Mutating a nanobody against an EthD family reductase

The surface covered by our nanobody lay on an EthD family reductase from a Gammaproteobacteria bacterium. It combined a helical stretch, where alanines sat among polar and acidic side chains, with the start of a nearby strand.

The target sequence was: MLKVLVLVHRRPGLTHEEFTRGYRDEVGPAVAQNVPGVIRYAQNHHPQQRDGSDAPWDGVGELWLADLAAWQRVQEFAASPAGQAVVDLEAKYIDRSRMTILVCDEVVMKDDGAEMPRPPQPLPADSGGAGGTASGA

The starting nanobody was: QVQLAESGGGLVQPGGSLRLSCSASGGNLSAFDVGWYRQAPGKQRELVASINAYNGGKTNYADSVKGRFTISRDNVEKRVYLEMNNLKPEDTAVYYCNAKVGSKEYWGQGTQVTVSS

Predicted starting complex, target first:
């Protein structure tokens, strides 16, 4: 299983709350609904930098993919006209110039079969803006 | 189908400046790793500068152009630029935009840069 980690910083001028809502409620559903070949997608949120210090990131996206070929299709989607709306939507909330993407081989050391939290219901489709995938997930 | 278009080439005197621009049709250039290559008559094509789509937009430069050339990306205009300053006669070449994404690679038709008195 290939794991892609996407480490993101909020767009300058946003509060942490504004970023968290946009990333969760607009970017998240757009990636989940439109990006091809993604087996599982999760977002890791750091709501409101609790210690007041500079955080290394404002969010971390996780993509589970079958293999490198699936990851290449995600990148090609982001580069295609079909991916433009998602890329632009990501740019509304995420500083794309500071985005870091890590392509990893996931090794599961323990899995007790705990019930996973269900994702929130999808938002209404009219979120505005455009965007890509590989950069914002 | 993705097609790249270069612009901004021309004739300039030594010490002068030019700004090359690359755009794409049929694709979103902001999602590509982009490079500028050049080929002078009788020489092999060489990488001049590159900029990654992600990972902070990491740039790389050939030693021969460091400090004189700057590659940059404009995500609003969806263009990649090569700012060329303090141009020298040895910079005379056809300059090509190259764009890579996943397993795919695309080349532009090239733009001529001539540095001459």
């Amino acid at each position: 299983m290939l794991k892609v980690l996407v480490l993101v910083h909020r767009r300058p001028g946003l509060t942490h709350e504004e970023f968290t809502r946009g990333y969760r409620d607009e970017v998240g559903p757009a990636v989940a609904q439109n990006v091809p070949g993604v087996i599982r997608y999760a977002q890791n949120h750091h709501p409101q930098q609790r210690d007041g210090s500079d955080a290394p990131w404002d969010g971390v996206g996780e993509l589970w993919l079958a293999d490198l070929a699936a990851w290449q299709r995600v990148q090609e989607f982001a580069a295609s006209p079909a991916g433009q709306a998602v890329v632009d939507l990501e740019a509304k909330y995420i500083d794309r110039s500071r985005m870091t993407i890590l392509v990893c081989d996931e090794v599961v050391m323990k899995d007790d079969g705990a019930e996973m939290p269900r994702p929130p219901q999808p938002l209404p489709a009219d979120s505005g803006g455009a965007g890509g995938t590989a950069s914002g997930a | 189908q993705v097609q790249l278009a270069e612009s901004g080439g021309g004739l300039v005197q030594p010490g002068g400046s030019l700004r090359l621009s690359c755009s794409a049709s049929g694709g979103n250039l902001s999602a590509f790793d982009v490079g500028w290559y050049r080929q002078a008559p009788g020489k092999q094509r060489e990488l001049v500068a590159s900029i990654n789509a992600y990972n902070g937009g990491k740039t790389n430069y050939a030693d021969s152009v460091k400090g004189r050339f700057t590659i940059s990306r404009d995500n609003v205009e969806k263009r990649v630029y090569l700012e060329m300053n303090n141009l020298k006669p040895e910079d005379t070449a056809v300059y090509y935009c190259n764009a890579k994404v996943g397993s795919k690679e695309y080349w532009g038709q090239g733009t001529q840069v001539t540095v001459s008195s």

Numbering ran sequentially along each chain, without an antibody scheme. The binder's CDR1 lay over target A79, CDR2 met target M99 and I101, and CDR3 reached target E76. Every gain, loss or tie that follows was computed rather than measured, as was every structure. Each candidate was made from the best design so far, the baseline, and compared with it.

1. We began with N28→S/Y54→S. Binder N28 had hydrogen-bonded to target A79 and Q84, while Y54 rested against target M99, I101 and A134. After these mutations, predicted affinity was much lower. No reliable pose emerged; the smaller serines may have removed support from either loop.

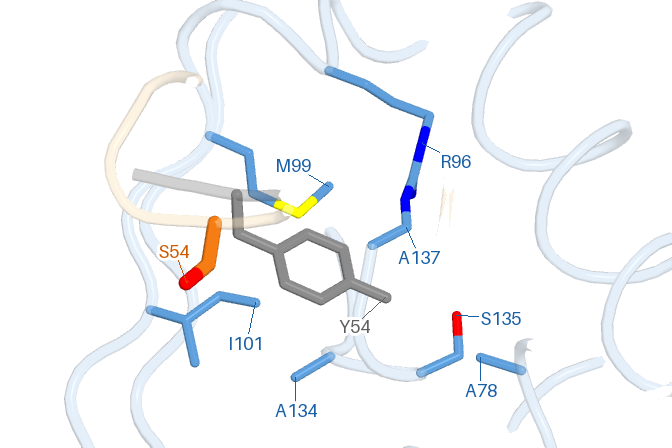
Y54→S is shown near target M99 and I101, with the old side chain gray, the new one orange and target residues blue. Only one of the repeated predictions is pictured each time, with dashes for its possible hydrogen bonds; the text counts only contacts that most of the models share.

2. Next came F32→Y, at a CDR1 ring that touched target A79. With this mutation, the modelled association seemed to deteriorate. Tyrosine still touched A79, so the contacts did not explain the cost of its added hydroxyl.

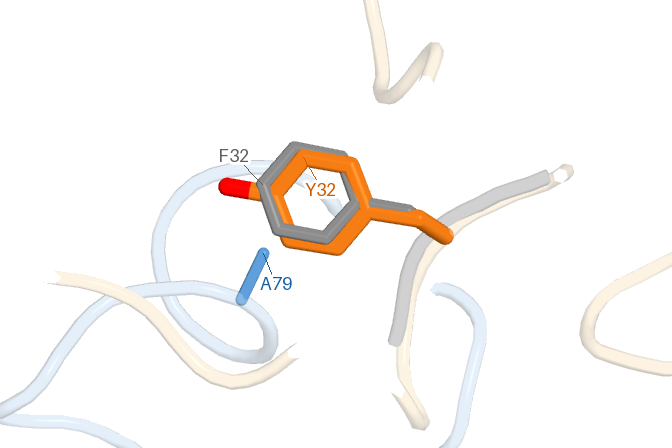
F32→Y is shown beside target A79.

3. S30→T/F32→Y paired that same change beside target A79 with one at a CDR1 serine that grazed target V87 and R96. The pair was expected to lower affinity. T30 found no stable partner, binder N28 and G56 lost backbone hydrogen bonds, and framework K78 lost its salt bridge to target D88, suggesting a wider shift.

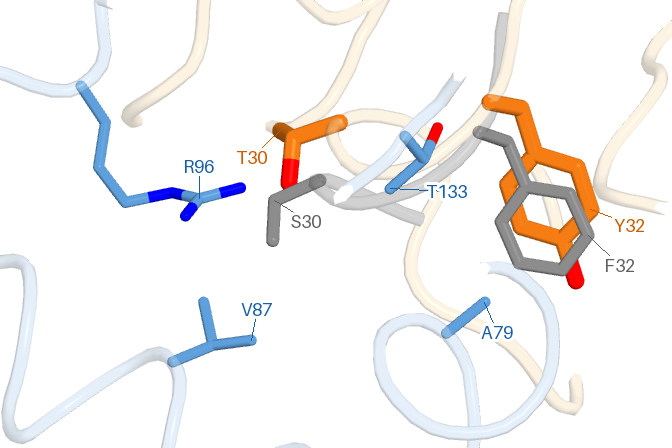
S30→T/F32→Y appears with target A79, V87 and R96.

4. Y54→R replaced the CDR2 ring lying against target M99, I101 and A134. Afterward, computed affinity was far lower. The binder could not be placed with confidence. A flexible, positive side chain probably suited this nonpolar patch poorly, especially with target R96 nearby.

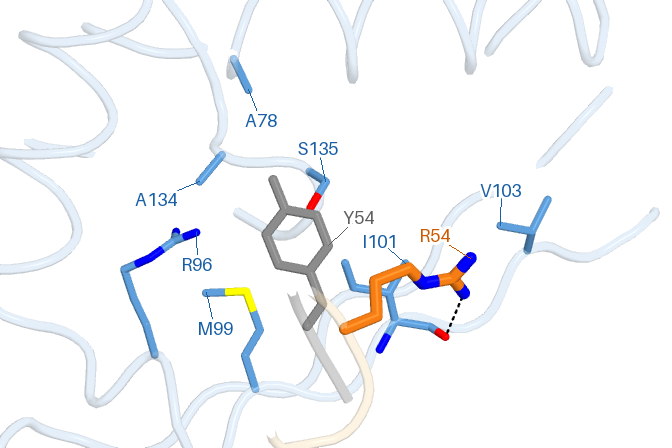
Y54→R appears among target R96, M99 and I101.

5. F32→L/S103→T changed the ring on target A79 and a CDR3 serine hydrogen-bonded to target E76. With both mutations, the predicted association seemed to hold. Leucine kept the nonpolar contact and threonine, with its own hydroxyl, kept the hydrogen bonds, which likely explained the tie. Neither was carried forward.

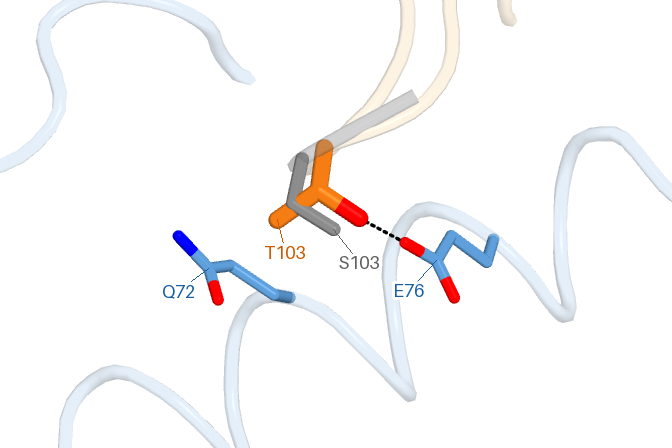
S103→T is shown with target Q72 and E76.

6. N55→D altered a CDR2 residue bonded to the backbone of target M99 and I101. This mutation was expected to raise affinity, and it entered the baseline. D55 kept the M99 bond but not the I101 bond, while binder G56 switched its backbone bond from target M99 to S97. A negative charge may have suited the neighborhood of target R96 and R98, although no salt bridge appeared.

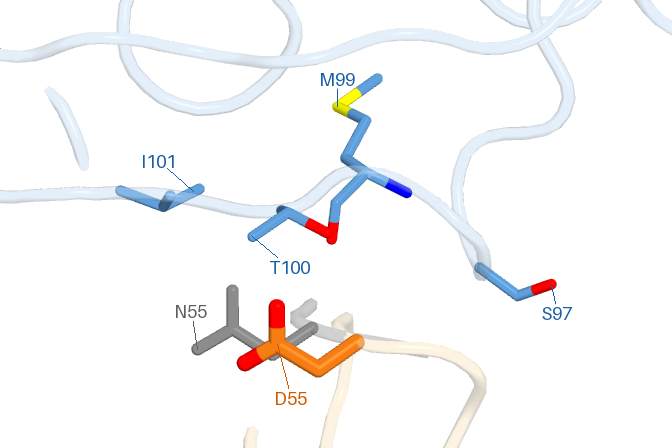
N55→D is shown beside target S97, M99, T100 and I101.

7. In S30→G/G56→R, the serine had brushed target V87 and the glycine had paired with the backbone of target S97. After the change, predicted affinity was lower. G30 only grazed target R96, while R56 lacked the backbone bond and lay near target R98, where like charges probably repelled.

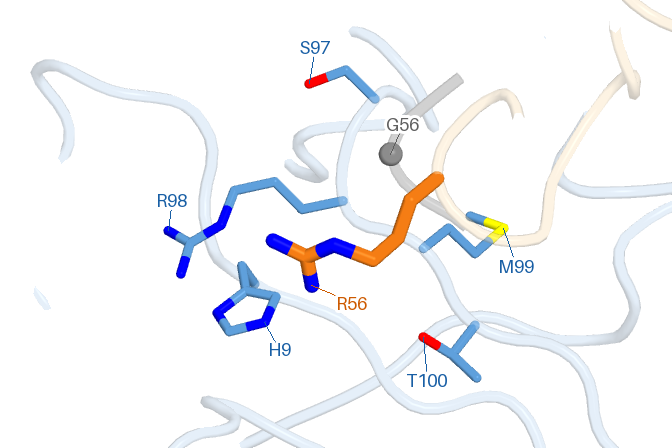
G56→R appears near target S97, R98 and M99.

8. A31→M/K104→H changed a CDR1 contact with target A79 and a CDR3 contact with target E76. With this pair, the modelled association seemed to deteriorate sharply. There was no dependable pose. Methionine may have crowded the helix, or losing the positive charge near E76 may have mattered.

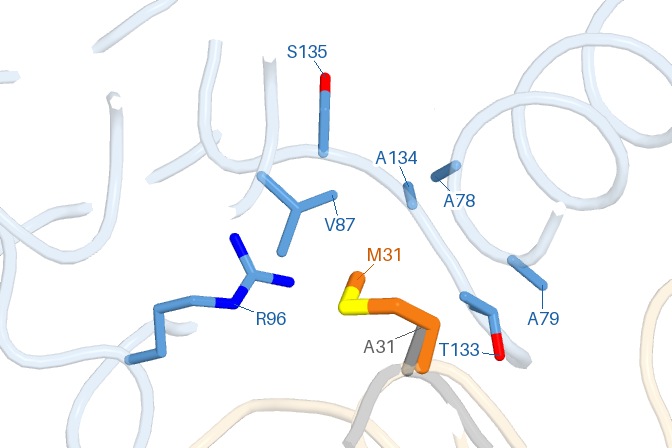
A31→M appears among target A78, A79, V87 and R96.

9. Then came Y54→F/S103→G. The tyrosine had touched target R96, M99 and I101 and hydrogen-bonded to R96; the serine had bonded to target E76. These mutations were expected to lower affinity greatly. F54 touched only I101, and G103 kept only its backbone bond. Either missing hydroxyl could have been responsible.

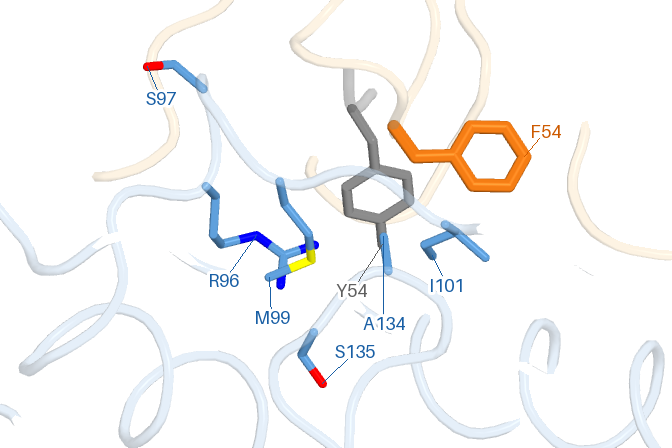
Y54→F is shown with target R96, M99 and I101.

10. G27→W/A31→V enlarged two CDR1 residues, the first skimming target A79 and the second resting on it. After both mutations, computed affinity was higher, and this became the baseline. W27 spread across target A79, S80 and P81, while V31 touched target A79 and G136. Added nonpolar contact probably helped, though neither mutation was tested alone.

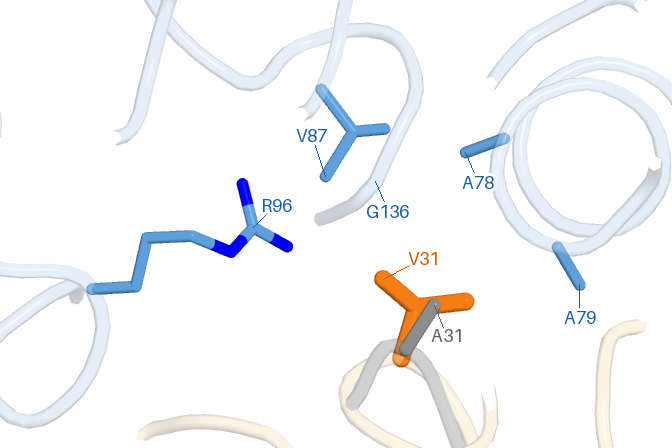
A31→V appears with target A78, A79, V87 and G136.

11. G56→T replaced the CDR2 glycine bonded to the backbone of target S97. With threonine there, the predicted association seemed to weaken severely. No convincing pose was found. Glycine may have allowed a backbone shape or close approach that larger residues could not.

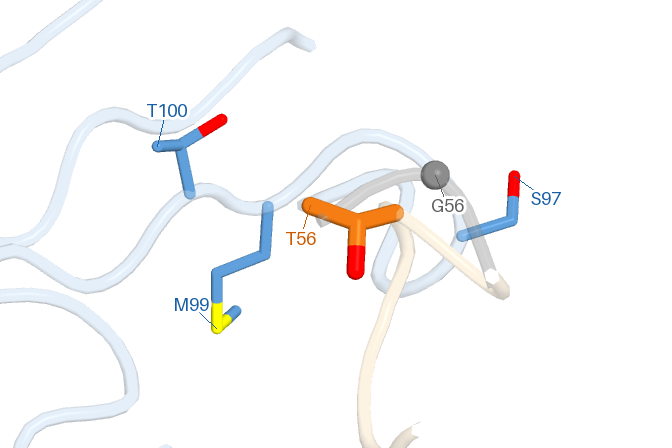
G56→T is laid onto the earlier design's pose, beside target S97, M99 and T100.

12. V31→G/F32→Y changed two neighbors that both touched target A79. Together they were expected to reduce affinity substantially. The pose was uncertain. Tyrosine had already been unfavorable alone, and removing the valine side chain plausibly added to the cost.

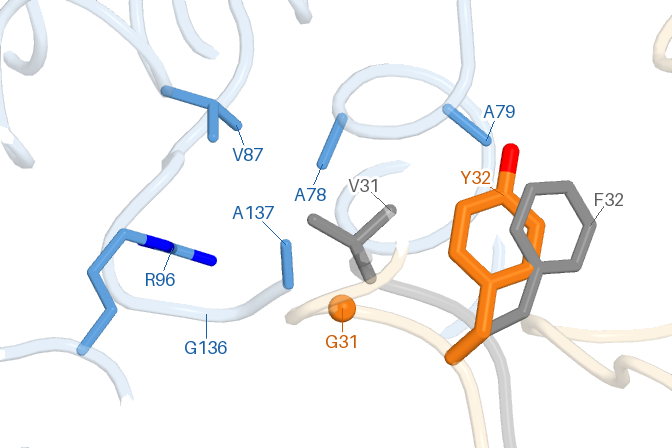
V31→G/F32→Y is shown around target A78, A79 and V87.

13. W27→G/V31→N replaced the tryptophan covering target A79 through P81 and the valine touching target A79 and G136. Afterward, predicted affinity was much lower. No trustworthy pose remained to inspect, but the loss of nonpolar surface from CDR1 was a likely cause.

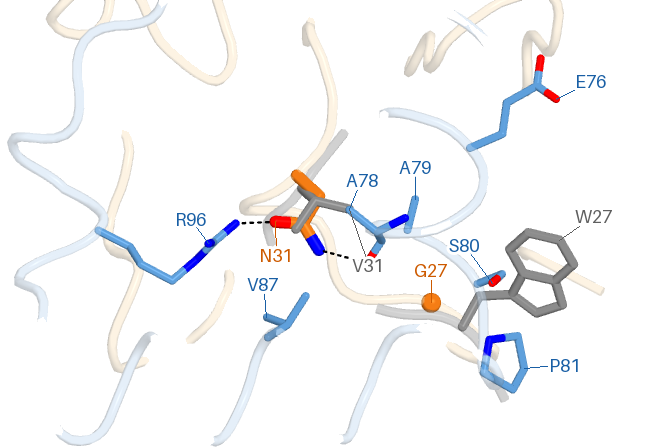
W27→G/V31→N appears with target A78, A79, S80 and P81.

14. In S30→D/F32→M, the serine had no lasting target contact and the phenylalanine touched target A79. With these mutations, the modelled association seemed to improve greatly, and both joined the baseline. D30 formed a salt bridge with target R96, M32 stayed on A79, and binder N28 gained hydrogen bonds to the backbone of target A78 and S80. These gains apparently outweighed losses that included binder Y54's hydrogen bond to R96. The salt bridge was an appealing explanation, but its effect was not isolated.

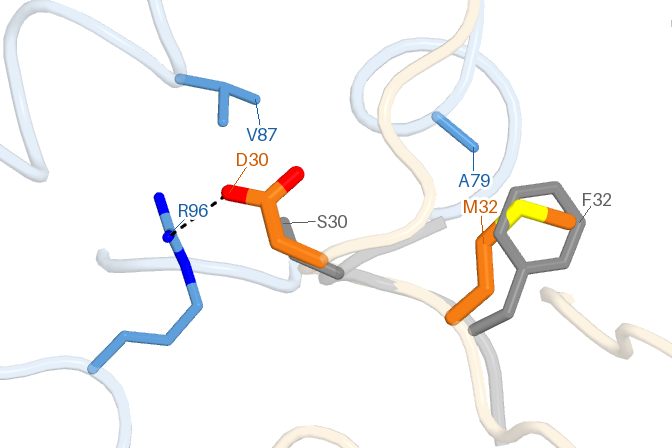
S30→D/F32→M is shown with target A79, V87 and R96.

15. D30→N/V31→F changed the aspartate paired with target R96 and the valine now nestled among target A78, A79, V87 and R96. The pair was expected to lower affinity. A backbone hydrogen bond replaced the salt bridge. F31 also reached target A134 and S135, yet binder N28 lost its bonds to A78 and S80. Lost charge, added bulk or both may have unsettled the loop.

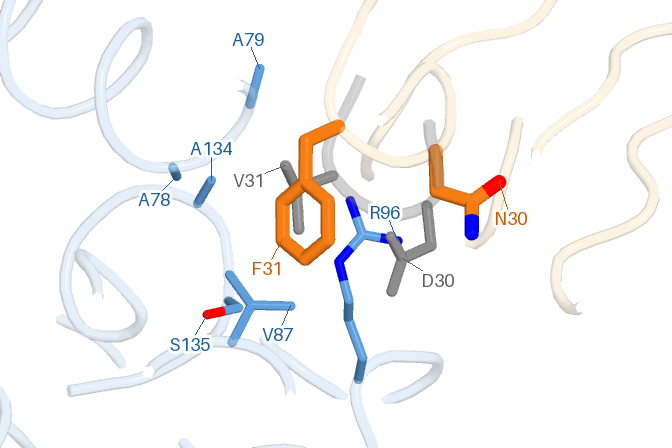
D30→N/V31→F appears among target A79, V87, R96, A134 and S135.

16. W27→Y exchanged the aromatic residue over target A79, S80 and P81. After this mutation, computed affinity was lower. Tyrosine touched the same residues, but binder N28 lost contact with target V87. The broader tryptophan ring perhaps seated CDR1 better.

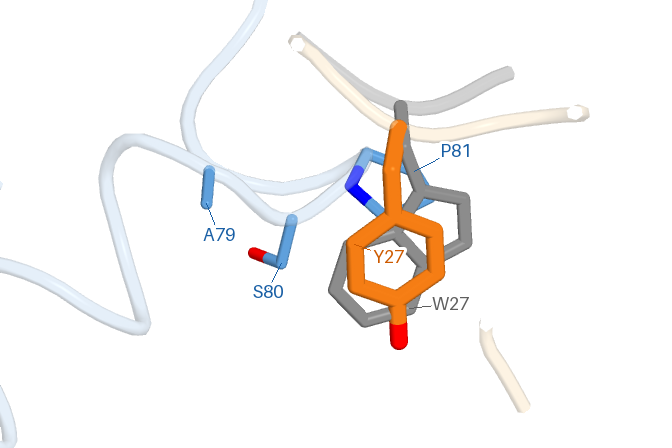
W27→Y is shown against target A79, S80 and P81.

17. D30→G/G56→M replaced the salt-bridge partner of target R96 and the backbone partner of target S97. With these changes, the predicted association seemed to worsen. G30 made no lasting contact, M56 leaned on target R98 without the backbone bond, and binder N28 again lost its bonds to target A78 and S80. The new packing apparently did not make up for the missing polar interactions.

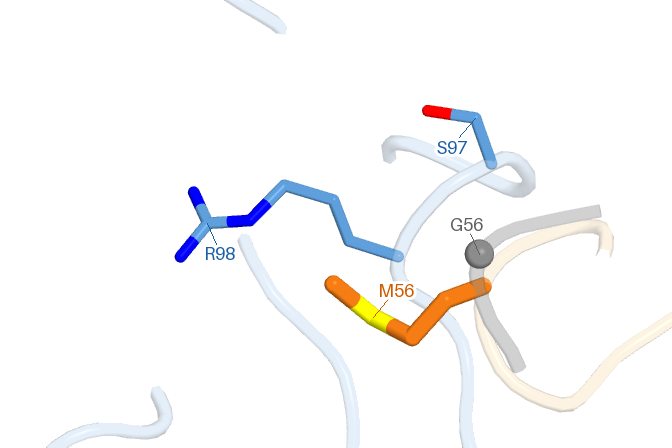
G56→M appears beside target S97 and R98.

18. V31→N alone changed the valine among target A78, A79, V87 and R96. It was expected to lower affinity sharply. N31 hydrogen-bonded to R96 and the A78 backbone but left V87, while binder N28 lost contacts with target S80, Q84 and V87. New hydrogen bonds seemed a poor substitute for a snug nonpolar fit.

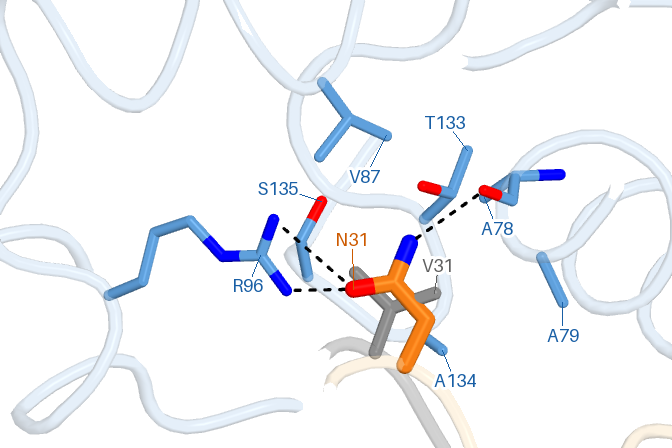
V31→N is shown among target A78, A79, V87 and R96.

The best design overall was candidate 14, carrying G27→W/S30→D/A31→V/F32→M/N55→D. Its predicted binding was far better than the starting nanobody's, and its interface was modelled with confidence.

Its sequence was: QVQLAESGGGLVQPGGSLRLSCSASGWNLDVMDVGWYRQAPGKQRELVASINAYDGGKTNYADSVKGRFTISRDNVEKRVYLEMNNLKPEDTAVYYCNAKVGSKEYWGQGTQVTVSS

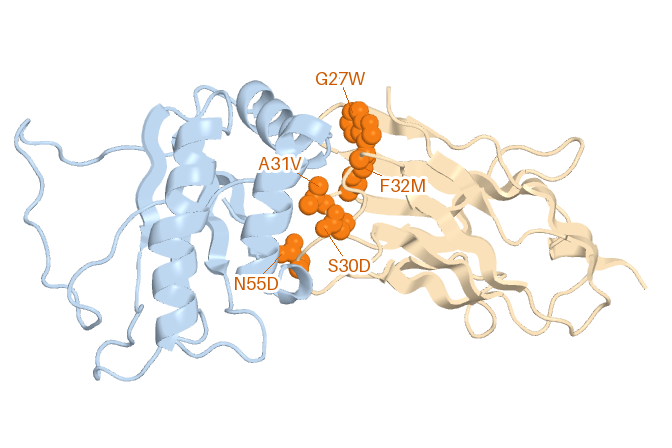
The whole final complex is shown with the target pale blue, the binder pale orange and side chains that differ from the start as orange spheres.

So what did this target want from a binder? In CDR1, the predictions favored a broad aromatic at 27 over target A79 through P81, an acid at 30 facing target R96, and a compact nonpolar residue at 31. Position 32 accepted nonpolar side chains against A79, and N28's hydrogen bonds to the target backbone often tracked the outcome.

In CDR2, they favored tyrosine at 54 against target M99 and I101, aspartate at 55 and glycine at 56, the last two pairing with the target backbone. The best design also retained a small hydroxyl residue at 103 and lysine at 104 beside target E76. Binder V101 on the helix and binder K78 opposite target D88 completed the interface, though neither was varied.

The predictions argued against a polar residue at 31, tyrosine at 27 or 32, arginine at 54 and threonine at 56. Less directly, paired mutations also cautioned against bulk at 31, other side chains at 56 and removing the charge at 30.